Engineering an antibody Fv against the sulfur carrier ThiS

The target is the thiamine biosynthesis protein ThiS from an unclassified Chloroflexota bacterium.

Target sequence: MTITIIYRRTETQIEKPVDLTVSKLLNQMNLLPEANLVIRKGELLTEHELIKDGDIIKIVPVISGGQL

Starting design: VH: EVQLVESGAEVKKPGASVKVSCKASGYPSIVKFYHWVRQAPGQRLEWMGWISAAKGWTKYSQKFQDRVTITRDTSASTAYMELSSLRSEDTAIYYCARVDLPGVGTDSPEPPKIKVYWGQGTLVTVSS VL: QSALTQPASVSGSPGQSITISCTGTSSDVRNLKLVSWFQQHPGKAPKLMLYDDSTRASGVSSRFSGSKSGNTASLTISGLQAEDEADYYCSSDAKGFTRVFGGGTKLTVL

Structure prediction before any mutation:
Amino acid sequence: MTITIIYRRTETQIEKPVDLTVSKLLNQMNLLPEANLVIRKGELLTEHELIKDGDIIKIVPVISGGQL
Amino acid sequence: EVQLVESGAEVKKPGASVKVSCKASGYPSIVKFYHWVRQAPGQRLEWMGWISAAKGWTKYSQKFQDRVTITRDTSASTAYMELSSLRSEDTAIYYCARVDLPGVGTDSPEPPKIKVYWGQGTLVTVSS
Amino acid sequence: QSALTQPASVSGSPGQSITISCTGTSSDVRNLKLVSWFQQHPGKAPKLMLYDDSTRASGVSSRFSGSKSGNTASLTISGLQAEDEADYYCSSDAKGFTRVFGGGTKLTVL
Repeated sequence: MTITIIYRRTETQIEKPVDLTVSKLLNQMNLLPEANLVIRKGELLTEHELIKDGDIIKIVPVISGGQL
Repeated sequence: EVQLVESGAEVKKPGASVKVSCKASGYPSIVKFYHWVRQAPGQRLEWMGWISAAKGWTKYSQKFQDRVTITRDTSASTAYMELSSLRSEDTAIYYCARVDLPGVGTDSPEPPKIKVYWGQGTLVTVSS
Repeated sequence: QSALTQPASVSGSPGQSITISCTGTSSDVRNLKLVSWFQQHPGKAPKLMLYDDSTRASGVSSRFSGSKSGNTASLTISGLQAEDEADYYCSSDAKGFTRVFGGGTKLTVL
């Protein structure tokens, strides 16, 4: 079963690993949790939250508090 | 429309602390960051730090990290900046600024736009 | 060493174009990232003009444009008007997910 990853201007489908958490996803993408927000259907996900089959996951870089 | 209202002007003696508040009202955003920026009279802007409203994470300027604490109260839509061990050179206007990413809750692949809102500034005077 | 260098002042006549530079001068800002530009009139809070190097903030005139090359960012104001007279600040990412402001540039419209 796949999930969709929206990151920057790119939309990618991947096969969902068993027991994929937000923290595992960010680690696999070499992304820091303090520099990226993870959003599903307008909801901000925590690092321990499980990603489900068919999820559309948006990862928003939030470098330096949003570019003041 | 988002508005930021800061607490009133303060007069402090050297060695004291000051805590400035920044209360937000208006349209909510799920992603927002509060920044604190100060400006001494006739001087440049100085960035002090930020806090993530949702996560409570903070980053501080190296210059201020030993004396500044930034906090927030999510239920009151308020951010706070506390500066300790005040000196006369800390006399400045202290601004809060909020950076919002209003499009982040959509499925759009485009990079989020940002909006920046500023408080009116809080004059802190440290007199010896 | 996290300083951004801007000229102290620039001037121009109405209708002319001017450019304000912002250069990273230390290892903490060697490669400028996510540059923002702010306009500040006397006694007022700053106003965001550009972010992400060249993206105009909502409601900002197309007379304001931004660019970046190497370790120098530029703000260009075309069709200069009297109300453009203000202080201008750049900001950039710095080490450790922090921000830094430039020293500011006073623009005078003669």

Nothing here rests on a binding experiment; every structure and every effect is a prediction. Residues are numbered sequentially along each chain, without an antibody numbering scheme. Antibody residues are labelled heavy or light, and all others belong to the target.

In the starting model, the target's C-terminal tail lies between the two antibody chains. Its last residue, L68, is surrounded by heavy H35, A97, V99 and V116 and by light F38, while light S36, S91 and R99 hydrogen-bond to the tail's backbone. The long CDR-H3 reaches the strand carrying target K58 and V60, and CDR-H1 and CDR-H2 meet target L37. Each mutant is compared with the template, the best design at that point.

Mutant 1. With heavy S52->L/heavy T106->S, predicted affinity is much higher, and this mutant becomes the template. Serine at heavy 52 had no steady contact, whereas leucine packs on target L37, as heavy W57 now does too. Heavy S106 keeps threonine's backbone hydrogen bond to K58, heavy G103 loses its own, and heavy P109 engages R9. Better hydrophobic cover of L37 is a plausible cause, although neither substitution is tested alone.

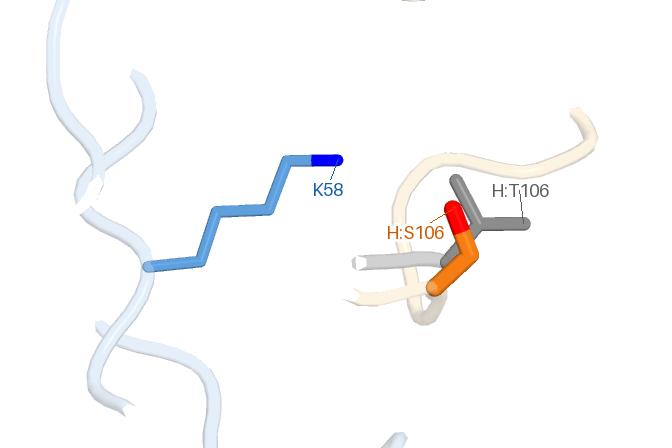
Heavy T106->S beside target K58, with the old side chain gray, the new one orange and target residues blue. Dashes in these pictures mark polar contacts in a single prediction; the text goes by what most predictions agree on, which may be fewer bonds.

Mutant 2. Heavy L52->I/heavy L101->P is predicted to diminish binding sharply. The isoleucine reaches V62 as well as L37, and the proline packs on V60, which leucine only grazed. However, heavy V104 loses its packing on I39 and its backbone hydrogen bond to K58. Proline restricts the backbone and may distort CDR-H3, but the isoleucine could share the blame.

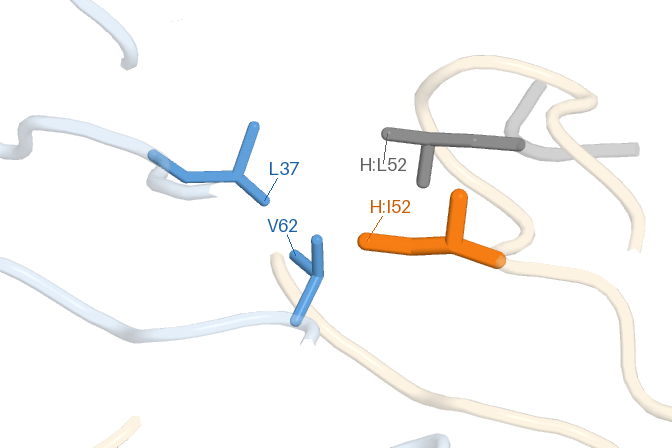
Heavy L52->I with target L37 and V62.

Mutant 3. For heavy A97->L/heavy D107->W, the modelled interface deteriorates greatly. Tryptophan adds I6 to the aspartate's contact with I56, but heavy P109 and E110 lose their hold on R9, including a salt bridge. Leucine at heavy 97, though larger than alanine, hardly meets L68. Either bulky replacement may disturb the fit around it.

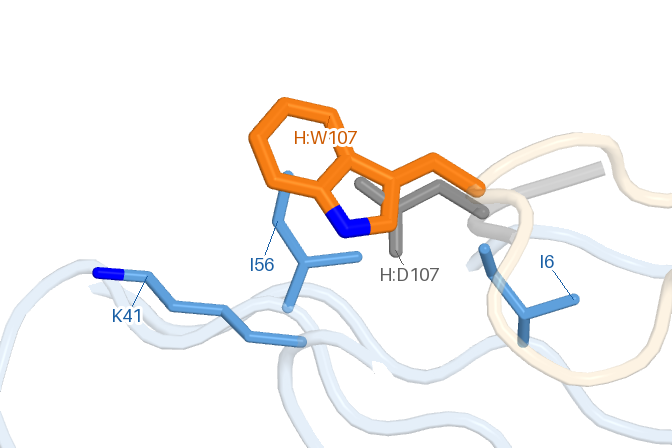
Heavy D107->W with target I6, K41 and I56.

Mutant 4. Heavy I30->V/heavy H35->F gives a much lower predicted affinity. No reliable pose emerges, so the new contacts are unknown. In the template, heavy I30 packs on I39, while heavy H35 touches G65 and L68 and hydrogen-bonds to the G65 backbone. Phenylalanine cannot make that bond, which makes it the likelier, though unproven, cause.

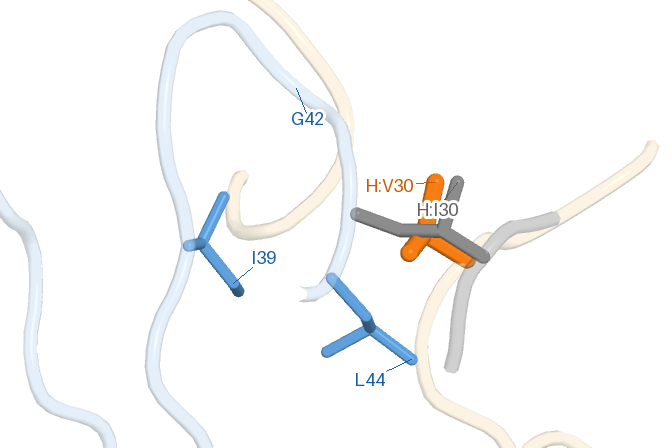
Heavy I30->V with target I39, G42 and L44.

Mutant 5. Predicted binding is reduced by heavy S106->Y/light D52->T. Both positions keep their backbone hydrogen bonds, to K58 and Q67 respectively, and the threonine adds another bond to Q67. Light F101 gains contact with L68, while heavy I30 leaves I39. These changes do not clearly explain the decline, and they show that an added hydrogen bond is no guarantee of improvement.

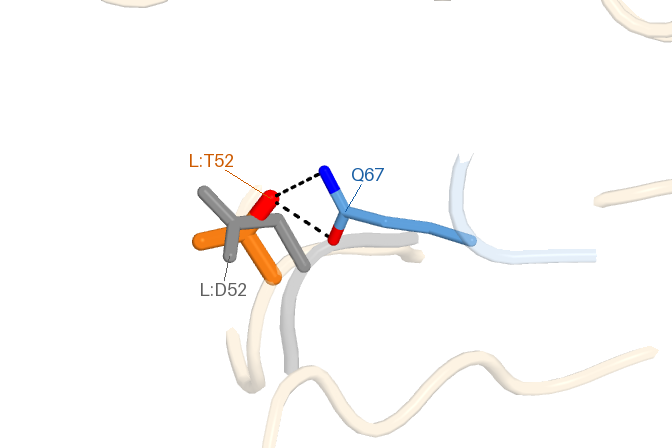
Light D52->T beside target Q67.

Mutant 6. The single substitution heavy D107->G lowers predicted affinity. Glycine gives up the aspartate's packing on I56, and heavy V104 loses both V60 and its backbone hydrogen bond to K58. A new salt bridge between light D52 and R9 does not compensate. The aspartate may help hold CDR-H3 against the target strand, a role for which flexible glycine is poorly suited.

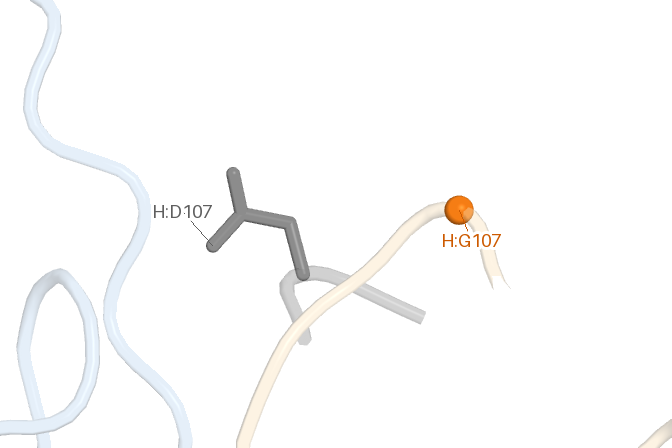
Heavy D107->G, with the old binder laid onto the new pose and no target residue near enough to draw.

Mutant 7. Heavy D107->S is predicted to diminish binding. Serine makes no steady target contact, and heavy V104, S106 and S108 all lose their backbone hydrogen bonds to K58, although heavy G103 regains one. Glycine's flexibility therefore cannot be the whole explanation for the previous result. Both small replacements suggest that the aspartate side chain helps position the loop.

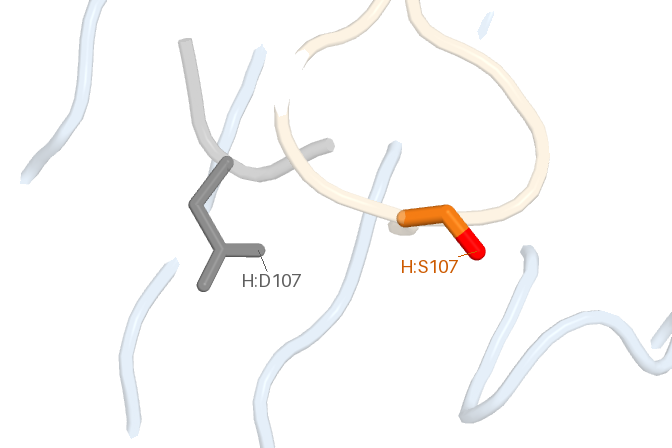
Heavy D107->S, with the old binder overlaid on the new pose and no target residue within drawing range.

Mutant 8. With heavy P102->I, the modelled interface improves, and the substitution is carried into a new template. Neither residue has a steady target contact. Elsewhere, heavy I30 moves from I39 to G42 and L44, and heavy I114 no longer packs on Q67. The benefit appears indirect, perhaps because removing the proline ring lets CDR-H3 settle differently.

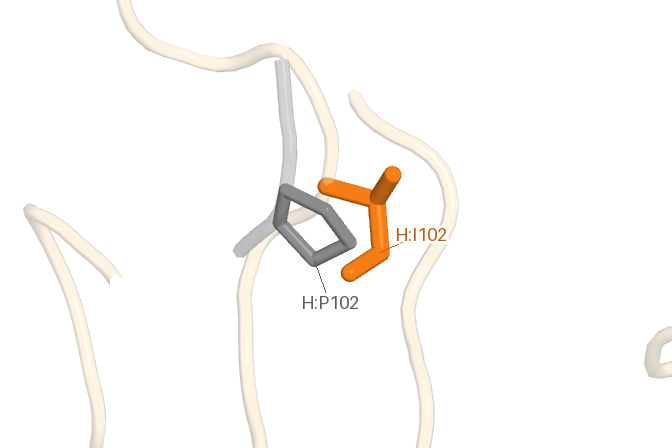
Heavy P102->I, with no target residue close enough to be shown.

Mutant 9. Heavy G103->A/light R99->L leaves predicted binding greatly reduced. Alanine, like glycine, only brushes K58. Light R99 packed on Q67 and hydrogen-bonded to the L68 backbone, whereas leucine can offer only packing on L68. Heavy A97 and W118 also lose L68, suggesting that the tail sits differently. New hydrogen bonds from heavy K55 to L45 and light D93 to S64 do not offset the losses.

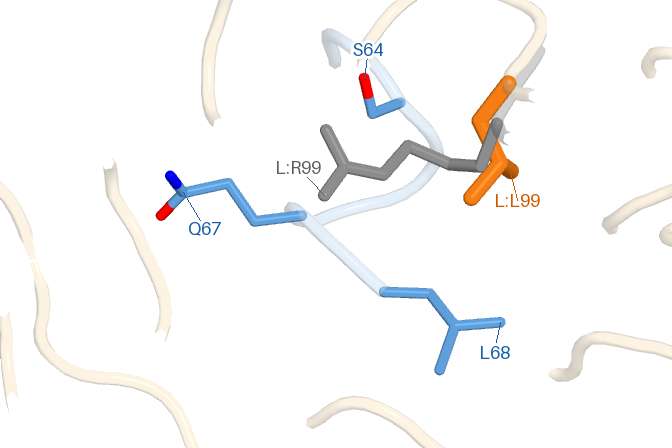
Light R99->L in the double mutant, with target S64, Q67 and L68.

Mutant 10. When light R99->L is made alone, predicted affinity is lower. The backbone hydrogen bond again disappears, along with the packing of heavy A97 and W118 on L68. A positively charged hydrogen-bond donor seems to suit the end of the target chain better than another hydrophobic group. The decline is smaller than in mutant 9, implying that heavy G103->A adds a cost there, possibly by restricting the loop backbone.

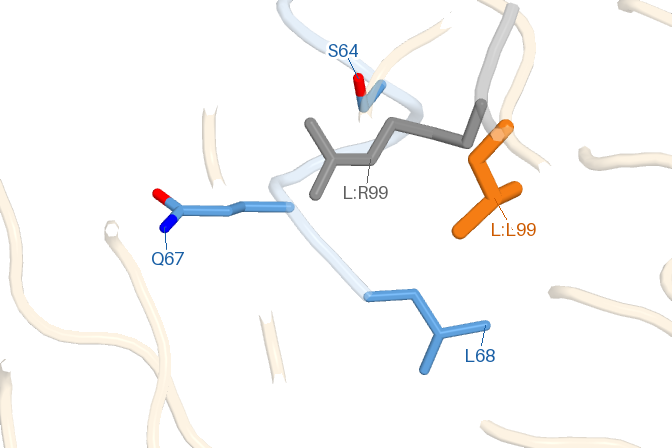
Light R99->L alone, with target S64, Q67 and L68.

Mutant 11. The modelled interface deteriorates markedly with heavy K55->H/heavy L101->E. Lysine packed on L37, but the shorter histidine only skims L37 and L45, and heavy W57 loses V62. Glutamate remains, like leucine, at the fringe of V60 and G66, placing a charge beside nonpolar surface. Either change could be unfavorable, and their effects cannot be separated.

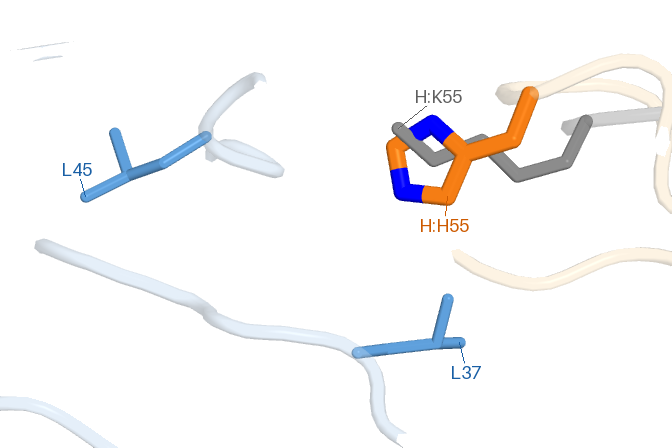
Heavy K55->H with target L37 and L45.

Mutant 12. Heavy L52->R is predicted to diminish binding severely. The template's leucine packs on L37, whereas the mutant cannot be placed on the target with confidence. A long, charged side chain is probably a poor match for this hydrophobic site. Because the substitution stands alone, it shows directly that the model is sensitive to heavy 52.

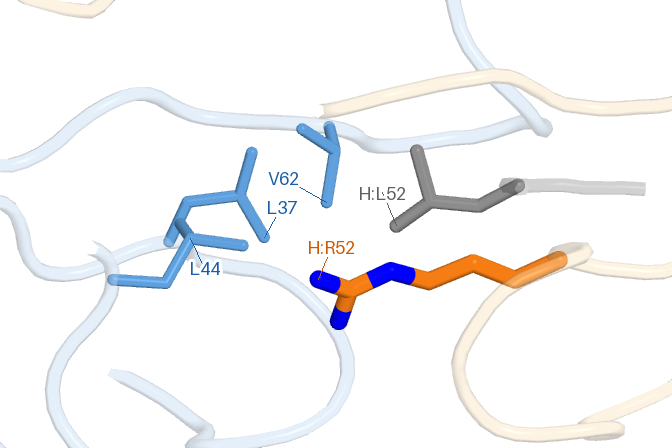
Heavy L52->R with target L37, L44 and V62.

Mutant 13. For heavy L101->F/heavy E110->Y, predicted binding is reduced. Phenylalanine turns marginal contacts with V60 and G66 into real packing, but tyrosine gives up the glutamate's salt bridge and scarcely reaches R9. The lost charge pair may outweigh the added packing, although a cost from the phenylalanine cannot be excluded.

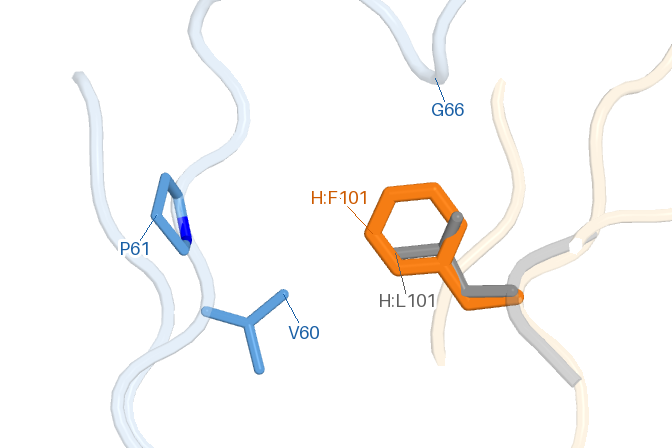
Heavy L101->F with target V60, P61 and G66.

Mutant 14. Heavy K32->Y/light F97->G is predicted to boost binding, and both substitutions enter the template. Heavy 32 has no steady target contact before or after, and glycine gives up most of the phenylalanine's packing on I63. The contacts thus do not account for the gain. Effects on loop shape are possible, but neither substitution can be credited individually.

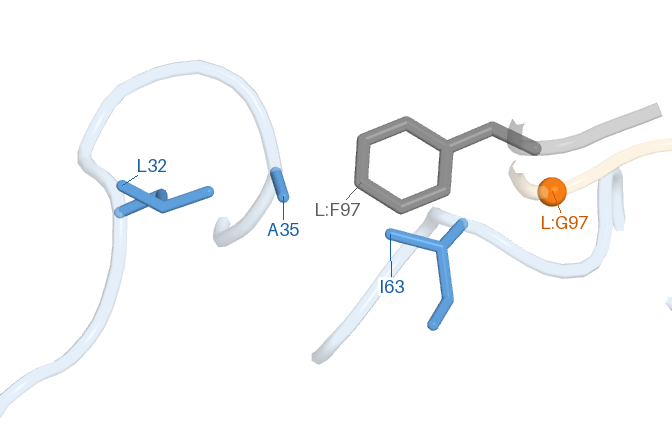
Light F97->G with target L32, A35 and I63.

Mutant 15. With heavy F33->S/heavy I114->N, predicted affinity is far lower. The serine and asparagine form new hydrogen bonds to the backbones of G65 and Q67, respectively. However, the ring that covered V62, G65 and G66 is gone, and serine touches only G65. Heavy W50 shifts from I63 to S64, and heavy V104 loses I39. Glycines expose a flat stretch of backbone, which an aromatic ring probably covers better than a small polar group.

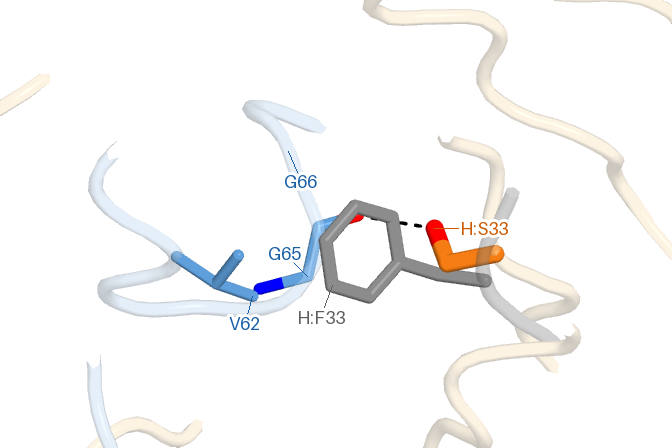
Heavy F33->S with target V62, G65 and G66.

Mutant 16. Predicted binding is essentially unchanged by light D53->E/light D93->E, so the template stays. Light 53 remains off the target, and glutamate at light 93 packs on S64 as aspartate did. Heavy W50 exchanges I63 for V62 and S64, while light L34 picks up I63. Both substitutions preserve charge, and the extra length appears to be tolerated.

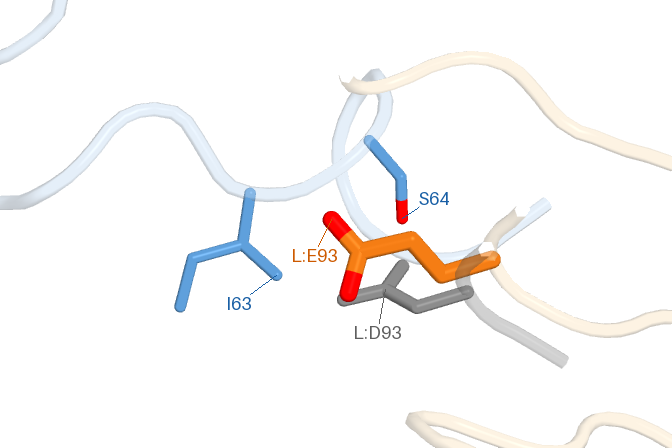
Light D93->E with target I63 and S64.

Mutant 17. Heavy G105->A/light D53->E leaves predicted affinity about the same and is not adopted. Glycine lay at the edge of I39 and G42, alanine just grazes G42, and light 53 again makes no steady contact. Heavy I30 returns from G42 and L44 to I39, which heavy V104 leaves. This margin of the interface seems able to rearrange at little net cost.

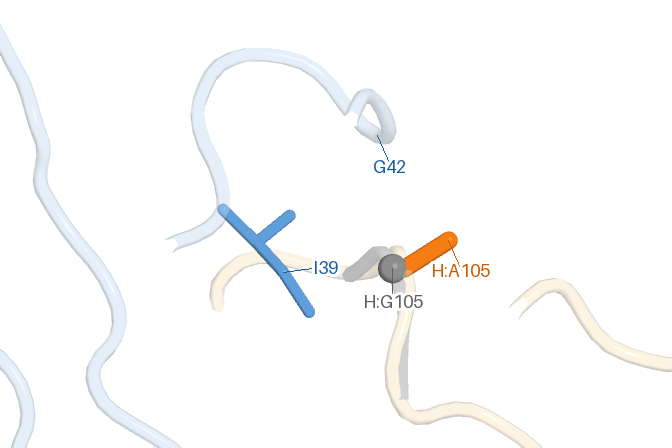
Heavy G105->A with target I39 and G42.

Mutant 18. For heavy F33->Y/light L34->S, the modelled interface neither improves nor deteriorates appreciably, and the template is retained. Tyrosine covers V62, G65 and G66 as phenylalanine did, and serine still touches Q67. Heavy W57 loses P33 and A35, while heavy L52 gains V62. Taken with mutant 15, this is consistent with a preference for an aromatic ring at heavy 33.

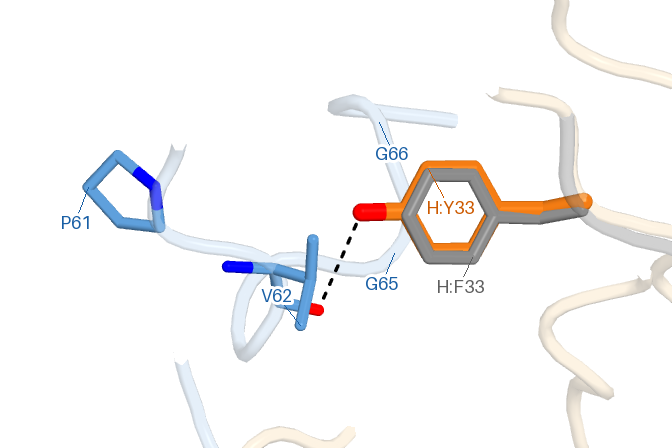
Heavy F33->Y with target P61, V62, G65 and G66.

The best design overall is mutant 14, which carries heavy K32->Y/heavy S52->L/heavy P102->I/heavy T106->S/light F97->G. Its interface is modelled with confidence, and its predicted affinity is much higher than that of the starting design.

Final design: VH: EVQLVESGAEVKKPGASVKVSCKASGYPSIVYFYHWVRQAPGQRLEWMGWILAAKGWTKYSQKFQDRVTITRDTSASTAYMELSSLRSEDTAIYYCARVDLIGVGSDSPEPPKIKVYWGQGTLVTVSS VL: QSALTQPASVSGSPGQSITISCTGTSSDVRNLKLVSWFQQHPGKAPKLMLYDDSTRASGVSSRFSGSKSGNTASLTISGLQAEDEADYYCSSDAKGGTRVFGGGTKLTVL

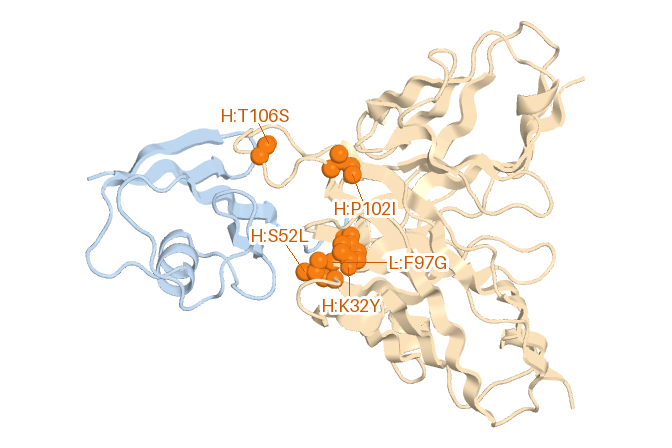
The whole final complex, with the target pale blue, the binder pale orange and side chains that differ from the start as orange spheres.

The predictions favor a binder that encloses the target's tail and covers the neighboring strands. Target L68 sits in a nonpolar pocket formed by heavy A97, V99, V116 and W118 and light F38. The tail's backbone calls for hydrogen-bonding partners, notably arginine at light 99 and probably histidine at heavy 35, with an aromatic ring at heavy 33 over V62, G65 and G66. Target L37 is best served by nonpolar packing from leucine at heavy 52, flanked by heavy V31, K55 and W57.

Along CDR-H3, the predictions favor keeping the backbone hydrogen bonds from heavy 104, 106 and 108 to K58, aspartate at heavy 107 beside I56, and probably glutamate at heavy 110 opposite R9. Isoleucine is preferred to proline at heavy 102, and glycine seems preferable at heavy 103. The substitutions to avoid most clearly are arginine at heavy 52, glycine or serine at heavy 107, and leucine at light 99. More generally, a new local contact is unlikely to help if it loosens the hold on K58, R9 or the tail.